# Fitting a minibinder to an ATP-binding protein

How can one small protein cover both a greasy patch and a cluster of acidic side chains? This site on the target, an ATP-binding protein, presents the two side by side, mostly on helices. Burying nonpolar atoms is generally favourable, whereas taking water away from a charge has a cost.

Target sequence: MSGNNVNSIELRLPSRLGFEKIAMSTASSVAKLMGFAPDRVEDLKTAVAEACINAMEHGNKLDESLIVGVILSMDETSLEVKVLDTGTGPPSGVHAPDMDKKMHGEEASRGMGMFLIQSLVDEAEWVSAPLTGSYARLVIRLRKTED

Starting minibinder, 63 residues: MRLEDMTADELLAFYREAPQELLERLEALPRAERRKIAQIILEAQRAPSPEEREAIFNRIMGQ

Structure prediction before any mutation:
Amino acid sequence: MSGNNVNSIELRLPSRLGFEKIAMSTASSVAKLMGFAPDRVEDLKTAVAEACINAMEHGNKLDESLIVGVILSMDETSLEVKVLDTGTGPPSGVHAPDMDKKMHGEEASRGMGMFLIQSLVDEAEWVSAPLTGSYARLVIRLRKTED
Amino acid sequence: MRLEDMTADELLAFYREAPQELLERLEALPRAERRKIAQIILEAQRAPSPEEREAIFNRIMGQ
Repeated sequence: MSGNNVNSIELRLPSRLGFEKIAMSTASSVAKLMGFAPDRVEDLKTAVAEACINAMEHGNKLDESLIVGVILSMDETSLEVKVLDTGTGPPSGVHAPDMDKKMHGEEASRGMGMFLIQSLVDEAEWVSAPLTGSYARLVIRLRKTED
Repeated sequence: MRLEDMTADELLAFYREAPQELLERLEALPRAERRKIAQIILEAQRAPSPEEREAIFNRIMGQ
């Protein structure tokens, strides 16, 4: 009855660098069909690539037996892309950016990478879930003029 | 030094050394400029050679 689930596409990718290009191409095609301008499409592709590479490299540790899930969800005004590491779920430790302590090195770079993605898309967040794994959520929205 | 005057390698070094300061300066830029610099940083950090990083910079800044 409710129609929001008929507007989604799911990809299951091996955790091998290079396969993020499939997610990028899919997101590009969907954004073009929805009428996003070319610069918005290019920004989304870059954000999706970074999210996928993070999931493959840092989430799944390039273990090719683990998958990266990519879920594209559409409505009339927005495209949401979730990039999930679907291996063993979140390991013990920090999964989302946390302002309790100043971070250094590679972990600080990972947290700040999501902020850079925010400069390319309308919403970006990283969610940690103990039983289902971590995911990055990216959203772009079509401009609507309000009267 | 303005961000638009930096090379790709200088931007990468800034991001590695002072990421919070870089992000604050990005937020202060007009959206079109902010997008270009963020895109350069994200693409260049995956480029293995200075020639590829320069090509990324030139492509994006020449848009």

All structures here are computer models, and their effects on binding are predicted, not measured. Each trial makes replacements in the best binder so far, called the reference.

## Trial 1: Ala38 to Asp

Ala38, in the binder's third helix, grazes the target's Leu116 and Ser119. Does aspartate here affect binding?

Prediction: It seems to, weakening binding sharply. The model cannot place the variant reliably, perhaps because a carboxylate is costly beside leucine. The starting design remains the reference.

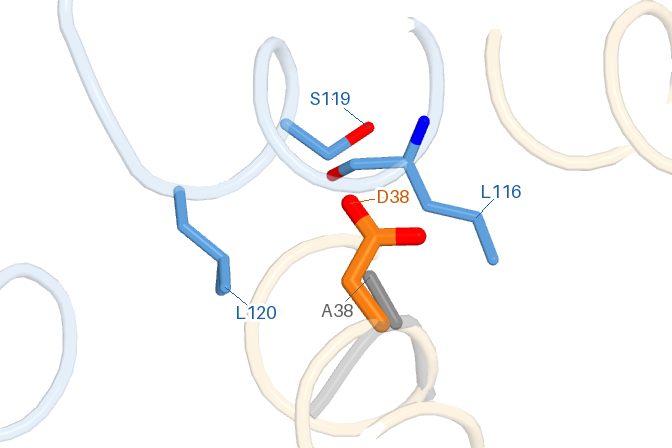
Ala38 to Asp on the earlier pose, with the old side chain gray, the new one orange, and target Leu116, Ser119 and Leu120 blue. The close-ups each come from a single predicted structure, whose polar contacts are dashed; a bond that most other predictions lack is treated as absent in the text.

## Trial 2: Leu26 to Ile, Glu27 to Arg, Arg35 to Asp

In helix 2, Leu26 brushes target Leu116 and Glu27 rests on target Phe115. In helix 3, Arg35 forms salt bridges with target Asp39 and Asp43. With only these replacements, would binding stay the same?

Prediction: No, it would fall steeply. No dependable pose emerges. Facing acids with another acid is a plausible cause, though that replacement is not tested alone.

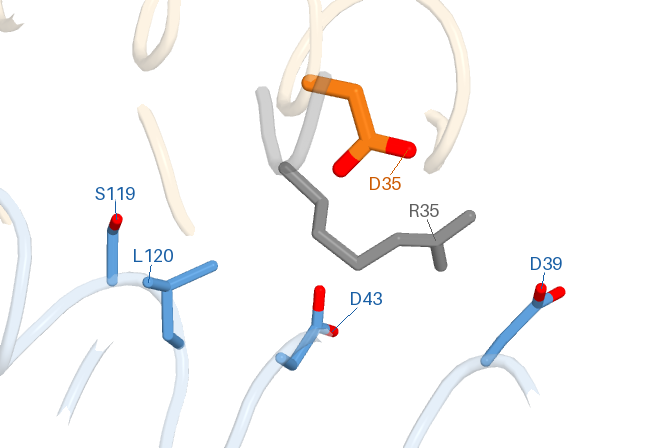
Arg35 to Asp, with target Asp39 and Asp43.

## Trial 3: Ile41 to Ala

Ile41, in helix 3, just reaches target Leu116. Does trimming it to alanine favour or disfavour binding?

Prediction: It does neither, so the reference stays. The binder shifts, trading some contacts for others, and Ala41 skims target Met112 and Leu116. Bulk here appears dispensable.

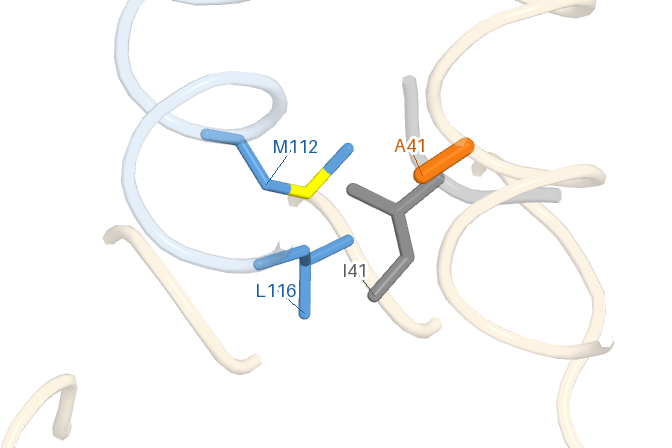
Ile41 to Ala on the new pose, with target Met112 and Leu116.

## Trial 4: Gln39 to Arg

Gln39, in helix 3, lies against target Thr46 and hydrogen-bonds to it. Does the arginine variant outperform the reference?

Prediction: Yes, by a wide margin, and it becomes the reference. Arg39 keeps those contacts, extends along target Glu42, Asp43 and Leu120, and forms a salt bridge with Asp43. Its long stem and positive tip probably suit this boundary between nonpolar and acidic surface.

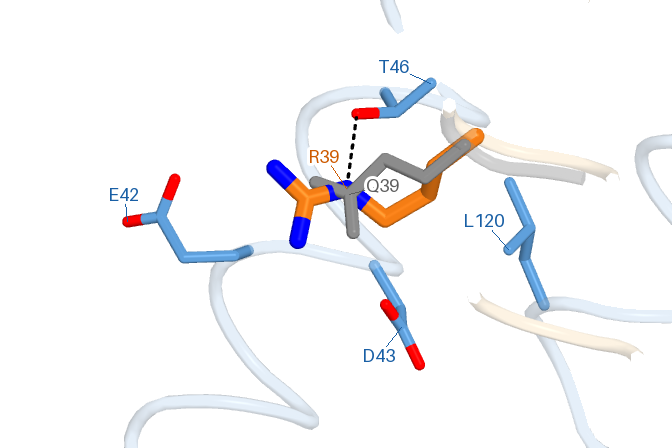
Gln39 to Arg, with target Glu42, Asp43, Thr46 and Leu120.

## Trial 5: Leu42 to Met, Glu43 to Gly, Arg46 to Pro

Along helix 3, Leu42 nestles against target Thr46, Glu50 and Leu116, and Glu43 hydrogen-bonds to that threonine. Arg46 pairs with the target's Glu50 and touches its Ile53. Does binding go up, down or stay flat?

Prediction: Far down. The model finds no convincing placement. Glycine and proline both tend to destabilize helices, which may compound the removal of a salt bridge.

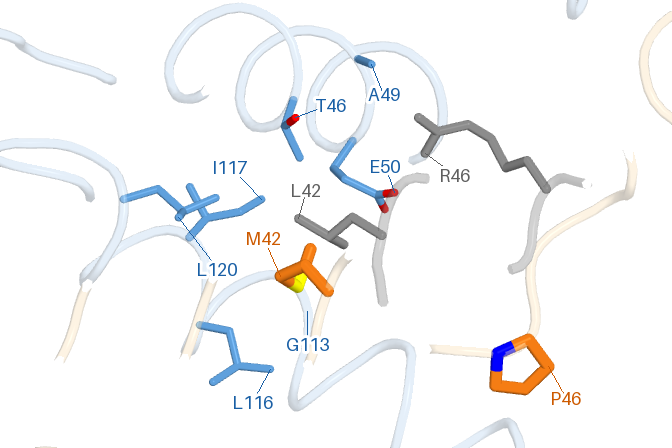
Leu42 to Met and Arg46 to Pro, with target Thr46, Glu50 and Leu116.

## Trial 6: Ile41 to Glu

In the current reference, Ile41 leans on target Leu116. Does glutamate here alter binding?

Prediction: It seems to, and binding is much weaker. Glu41 hardly reaches that leucine, and binder Gln45 loses its hydrogen bond to target Glu50. Since alanine was tolerated earlier, the charge is a likelier culprit than lost packing.

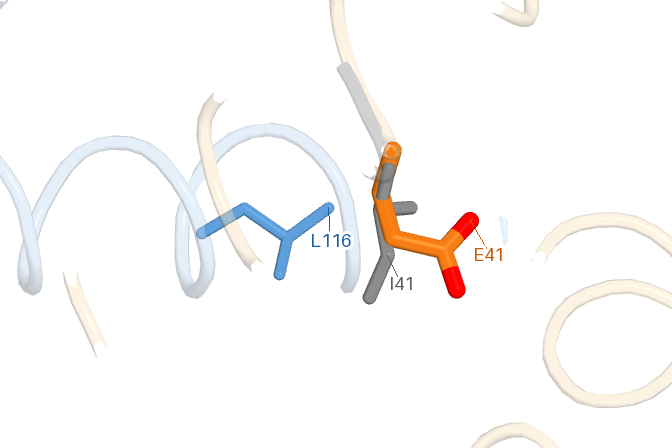
Ile41 to Glu, with target Leu116.

## Trial 7: Pro19 to Val, Ala38 to Met, Arg39 to Tyr

Pro19, in helix 2, touches target Met112. Ala38 now sits against target Leu116 and Leu120, while Arg39 pairs with target Asp43. Would binding be unchanged by these replacements?

Prediction: No, it would drop greatly. Without a trustworthy pose, crowding at position 38 and the lost charge at 39 are only possible explanations.

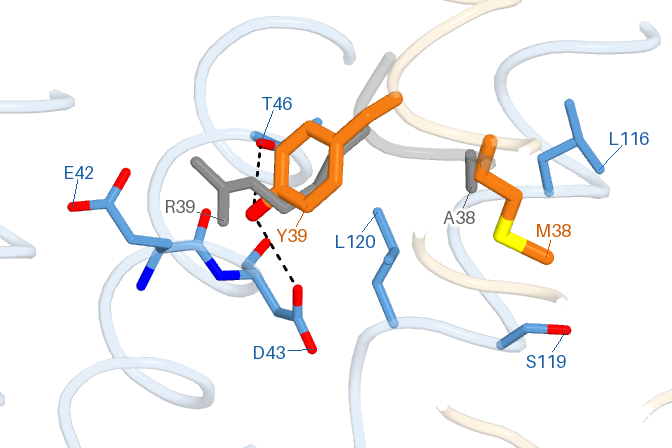
Arg39 to Tyr and Ala38 to Met, with target Asp43, Thr46, Leu116 and Leu120.

## Trial 8: Leu42 to Ala

Leu42 spans target Thr46, Glu50 and Leu116. Does alanine favour or disfavour binding?

Prediction: It strongly disfavours binding. Of those partners, Ala42 retains only Glu50. The binder shifts, and its Leu23, Arg34 and Ala38 lose contacts too, suggesting that leucine anchors the arrangement.

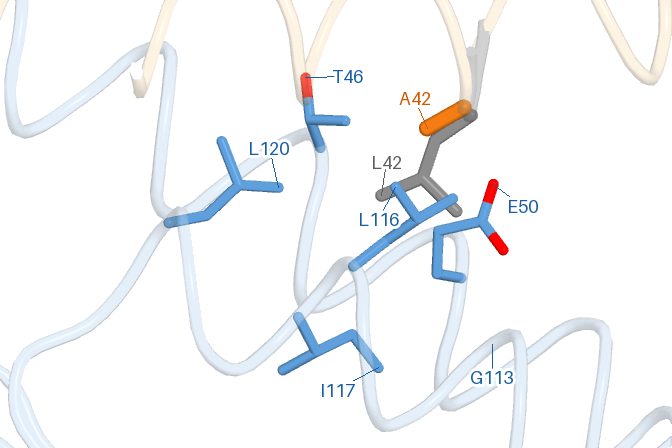
Leu42 to Ala, with target Thr46, Glu50 and Leu116.

## Trial 9: Tyr15 to Lys, Leu23 to Glu, Glu27 to Lys

Tyr15, in helix 1, covers target Met112 and Leu116 and hydrogen-bonds to the backbone of target Gly113. In helix 2, Leu23 touches target Met112 and Phe115, while Glu27 now lacks a steady partner. Does this variant beat the reference?

Prediction: Yes, and all three replacements carry forward. Lys15 keeps tyrosine's packing partners without the hydrogen bond, and the binder's Glu23, Leu26 and Lys27 gather on target Phe115. The carbon stems of charged residues may serve as nonpolar cover, but no single replacement can take the credit.

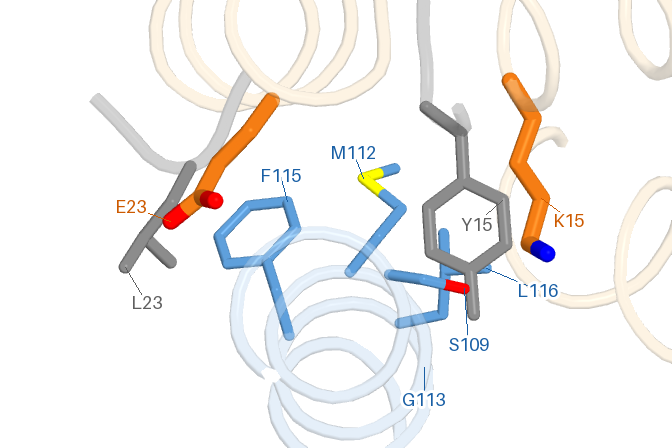
Tyr15 to Lys and Leu23 to Glu, with target Met112, Gly113, Phe115 and Leu116.

## Trial 10: Ala38 to Glu, Leu42 to Glu, Gln45 to Glu

Ala38 and Leu42 both contact target Leu116, and Gln45, further along helix 3, hydrogen-bonds to target Glu50. Up, down or flat: where does binding go?

Prediction: Down, steeply. No reliable complex forms in the model. The replacements probably bring charge against nonpolar surface and like charges near the target's Glu50.

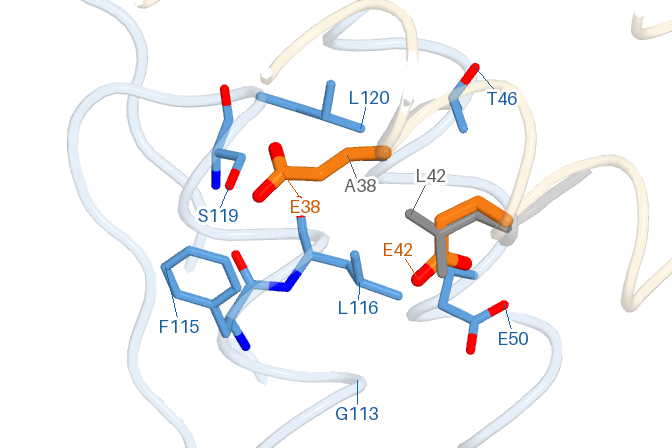
Leu42 to Glu and Ala38 to Glu on the earlier pose, with target Glu50, Leu116 and Leu120.

## Trial 11: Glu4 to Asn

Glu4 lies in a binder loop with no lasting target contact. Does asparagine affect binding?

Prediction: It doesn't appear to, and the reference stays. Asn4 finds no steady partner either, which likely explains the indifference.

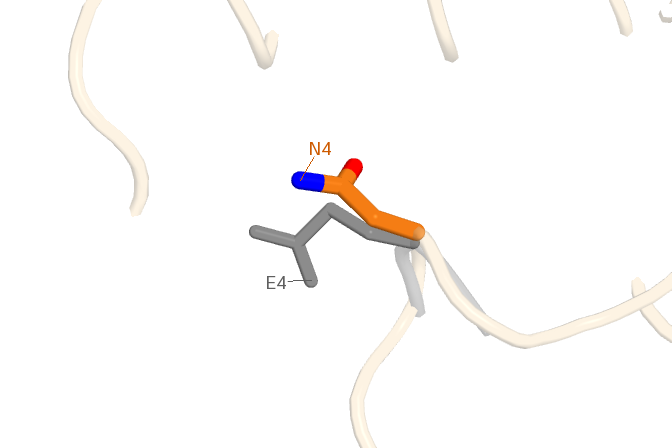
Glu4 to Asn, with no target residue near enough to draw.

## Trial 12: Glu4 to Asn, Ala38 to Val, Glu43 to Gln

Glu4 is away from the interface, Ala38 meets target Leu116 and Leu120, and Glu43 hydrogen-bonds to target Thr46. If only these changed, would binding remain the same?

Prediction: No, it would increase, making this the new reference. Val38 and Gln43 keep the same partners. Binder Arg31 gains a salt bridge to target Asp122, and Arg35 reaches target Leu120, although Arg39 loses a bridge to target Glu42 and Ile41 leaves target Leu116. Valine may fit more snugly, and glutamine may ease repulsion from the acidic surface.

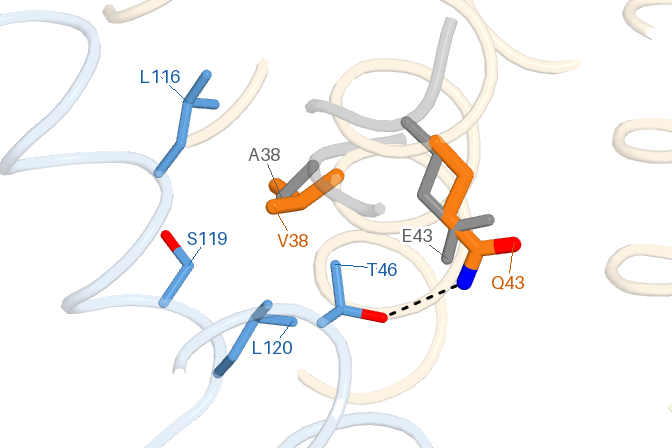
Ala38 to Val and Glu43 to Gln, with target Thr46, Leu116 and Leu120.

## Trial 13: Gln20 to Gly

Gln20, in helix 2, makes glancing contact with target Ala108. Does glycine help or hinder binding?

Prediction: Neither, so glutamine stays. Gly20 has no steady contact, suggesting that the original one contributes little.

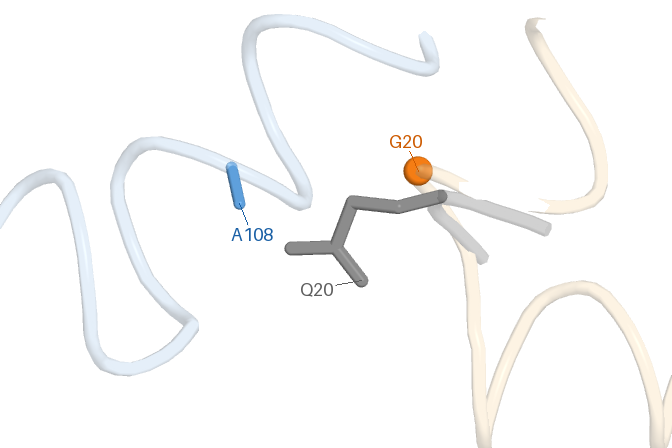
Gln20 to Gly, with target Ala108.

## Trial 14: Gln43 to Glu

Gln43 hydrogen-bonds to target Thr46. Does restoring glutamate improve on the reference?

Prediction: No, it underperforms. The hydrogen bond survives, but binder Arg31 loses its bridge to target Asp122. This isolated reversal supports a role for Gln43 in the earlier gain, probably because a neutral amide better suits the acidic surroundings.

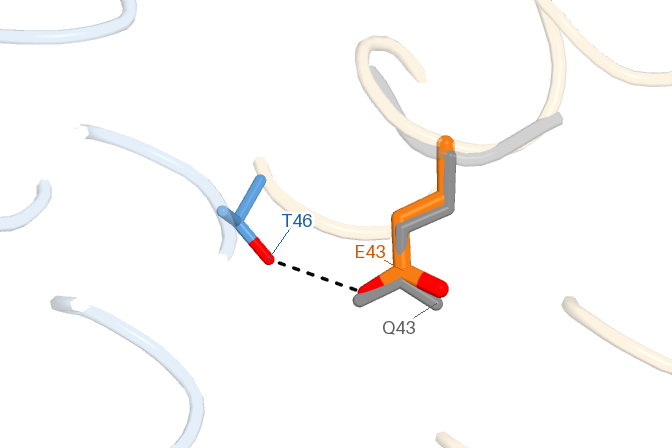
Gln43 to Glu, with target Thr46.

## Trial 15: Arg39 to Tyr

Arg39 lies across target Glu42, Asp43, Thr46 and Leu120, pairing with the aspartate. With tyrosine, is binding up, down or flat?

Prediction: Down, by a lot. Tyr39 touches only target Glu42 and Thr46, and the binder's Arg31 and Arg46 also lose their salt bridges. Aromatic bulk apparently cannot replace a flexible positive side chain.

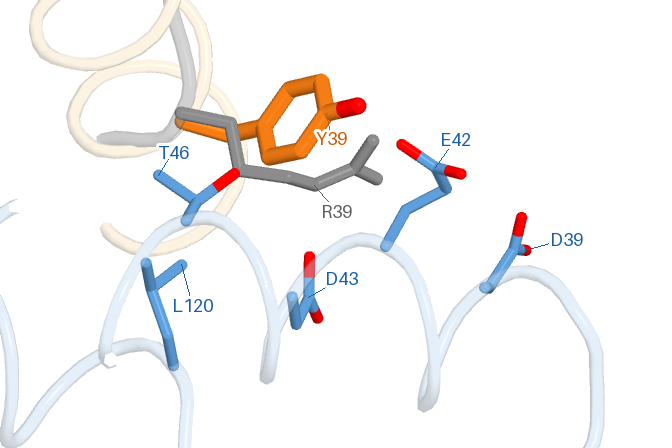
Arg39 to Tyr, with target Glu42, Asp43, Thr46 and Leu120.

## Trial 16: Leu22 to Tyr, Arg34 to Lys, Val38 to Leu

Leu22, in helix 2, rests on target Met112. In helix 3, Arg34 meets target Ser119, and Val38 meets target Leu116 and Leu120. Do these replacements affect binding?

Prediction: They seem to, weakening it severely. The pose is too uncertain to read contacts from. Leucine may overfill position 38, as suspected for methionine, but either accompanying replacement could be responsible.

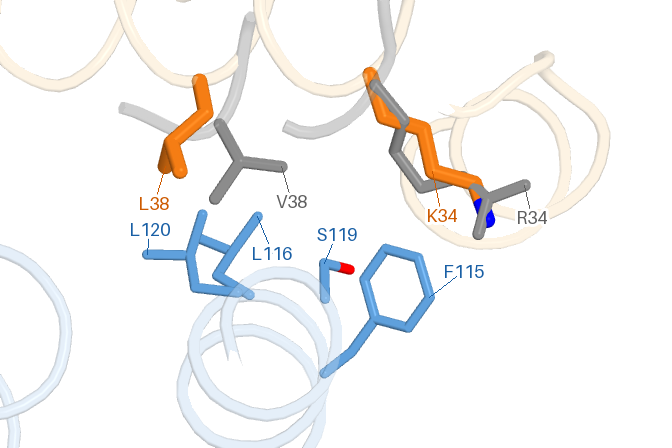
Val38 to Leu and Arg34 to Lys on the earlier pose, with target Leu116, Ser119 and Leu120.

## Trial 17: Leu26 to Phe, Lys27 to Arg, Arg39 to Tyr

Leu26 and Lys27 press on target Phe115, while Arg39 pairs with target Asp43. Would binding hold steady after these replacements?

Prediction: No, it would decrease greatly. Phe26 spreads over target Phe115, Leu116 and Ser119, but Arg27 makes only faint contacts. Tyr39 hydrogen-bonds to target Asp43, Thr46 and the Glu42 backbone. These gains seem unable to offset the salt bridges lost at binder positions 31 and 39, and the retreat of Lys15 and Leu22 from target Met112.

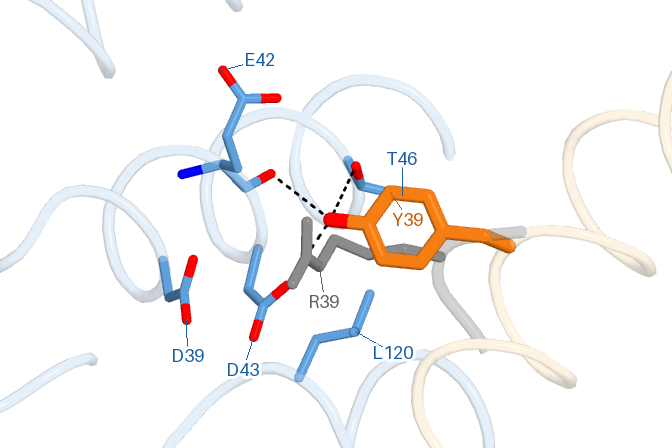
Arg39 to Tyr, with target Glu42, Asp43 and Thr46.

## Trial 18: Leu42 to Val

Leu42 still contacts target Thr46, Glu50 and Leu116. Does valine favour or disfavour binding?

Prediction: It disfavours binding. Val42 keeps the same partners, but binder Arg39 slips off target Leu120. As with alanine, the shorter side chain probably fills the space less well.

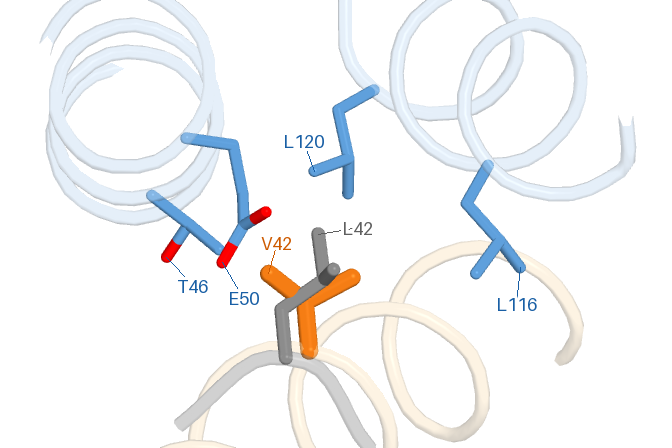
Leu42 to Val, with target Thr46, Glu50, Leu116 and Leu120.

## What the target wants

The best design comes from trial 12 and is predicted to bind far better than the start. It carries Asn4, Lys15, Glu23, Lys27, Val38, Arg39 and Gln43.

Final sequence: MRLNDMTADELLAFKREAPQELEERLKALPRAERRKIVRIILQAQRAPSPEEREAIFNRIMGQ

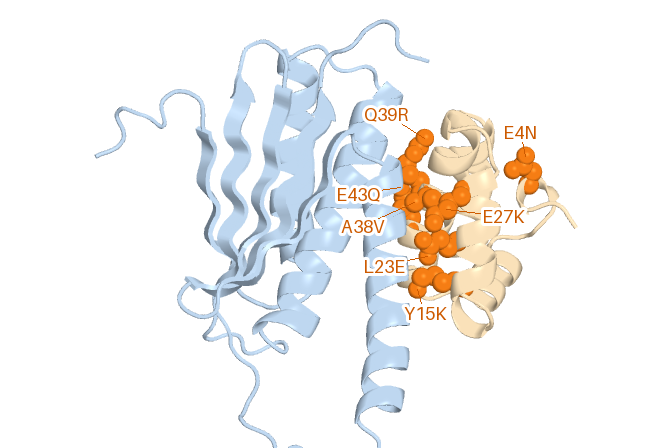
The final complex, with the target pale blue, the binder pale orange and side chains changed from the start as orange spheres.

The predictions favour a third helix that meets the target's acids with arginine. The evidence is clearest for Arg39, opposite target Asp43. The binder's Arg31, Arg35 and Arg46 add salt bridges, while its neutral Gln43 and Gln45 supply hydrogen bonds.

They also favour fitted nonpolar side chains beside target Leu116: leucine at binder position 42, and valine or alanine at 38. The first two helices cover target Met112 and Phe115, where long charged side chains are accepted alongside leucines.

The models argue against acids at binder positions 38, 41 and 43, tyrosine at 39, and shorter side chains at 42. Larger residues at 38, an acid at 35 and helix breakers in helix 3 also look risky, although that evidence comes only from combined replacements.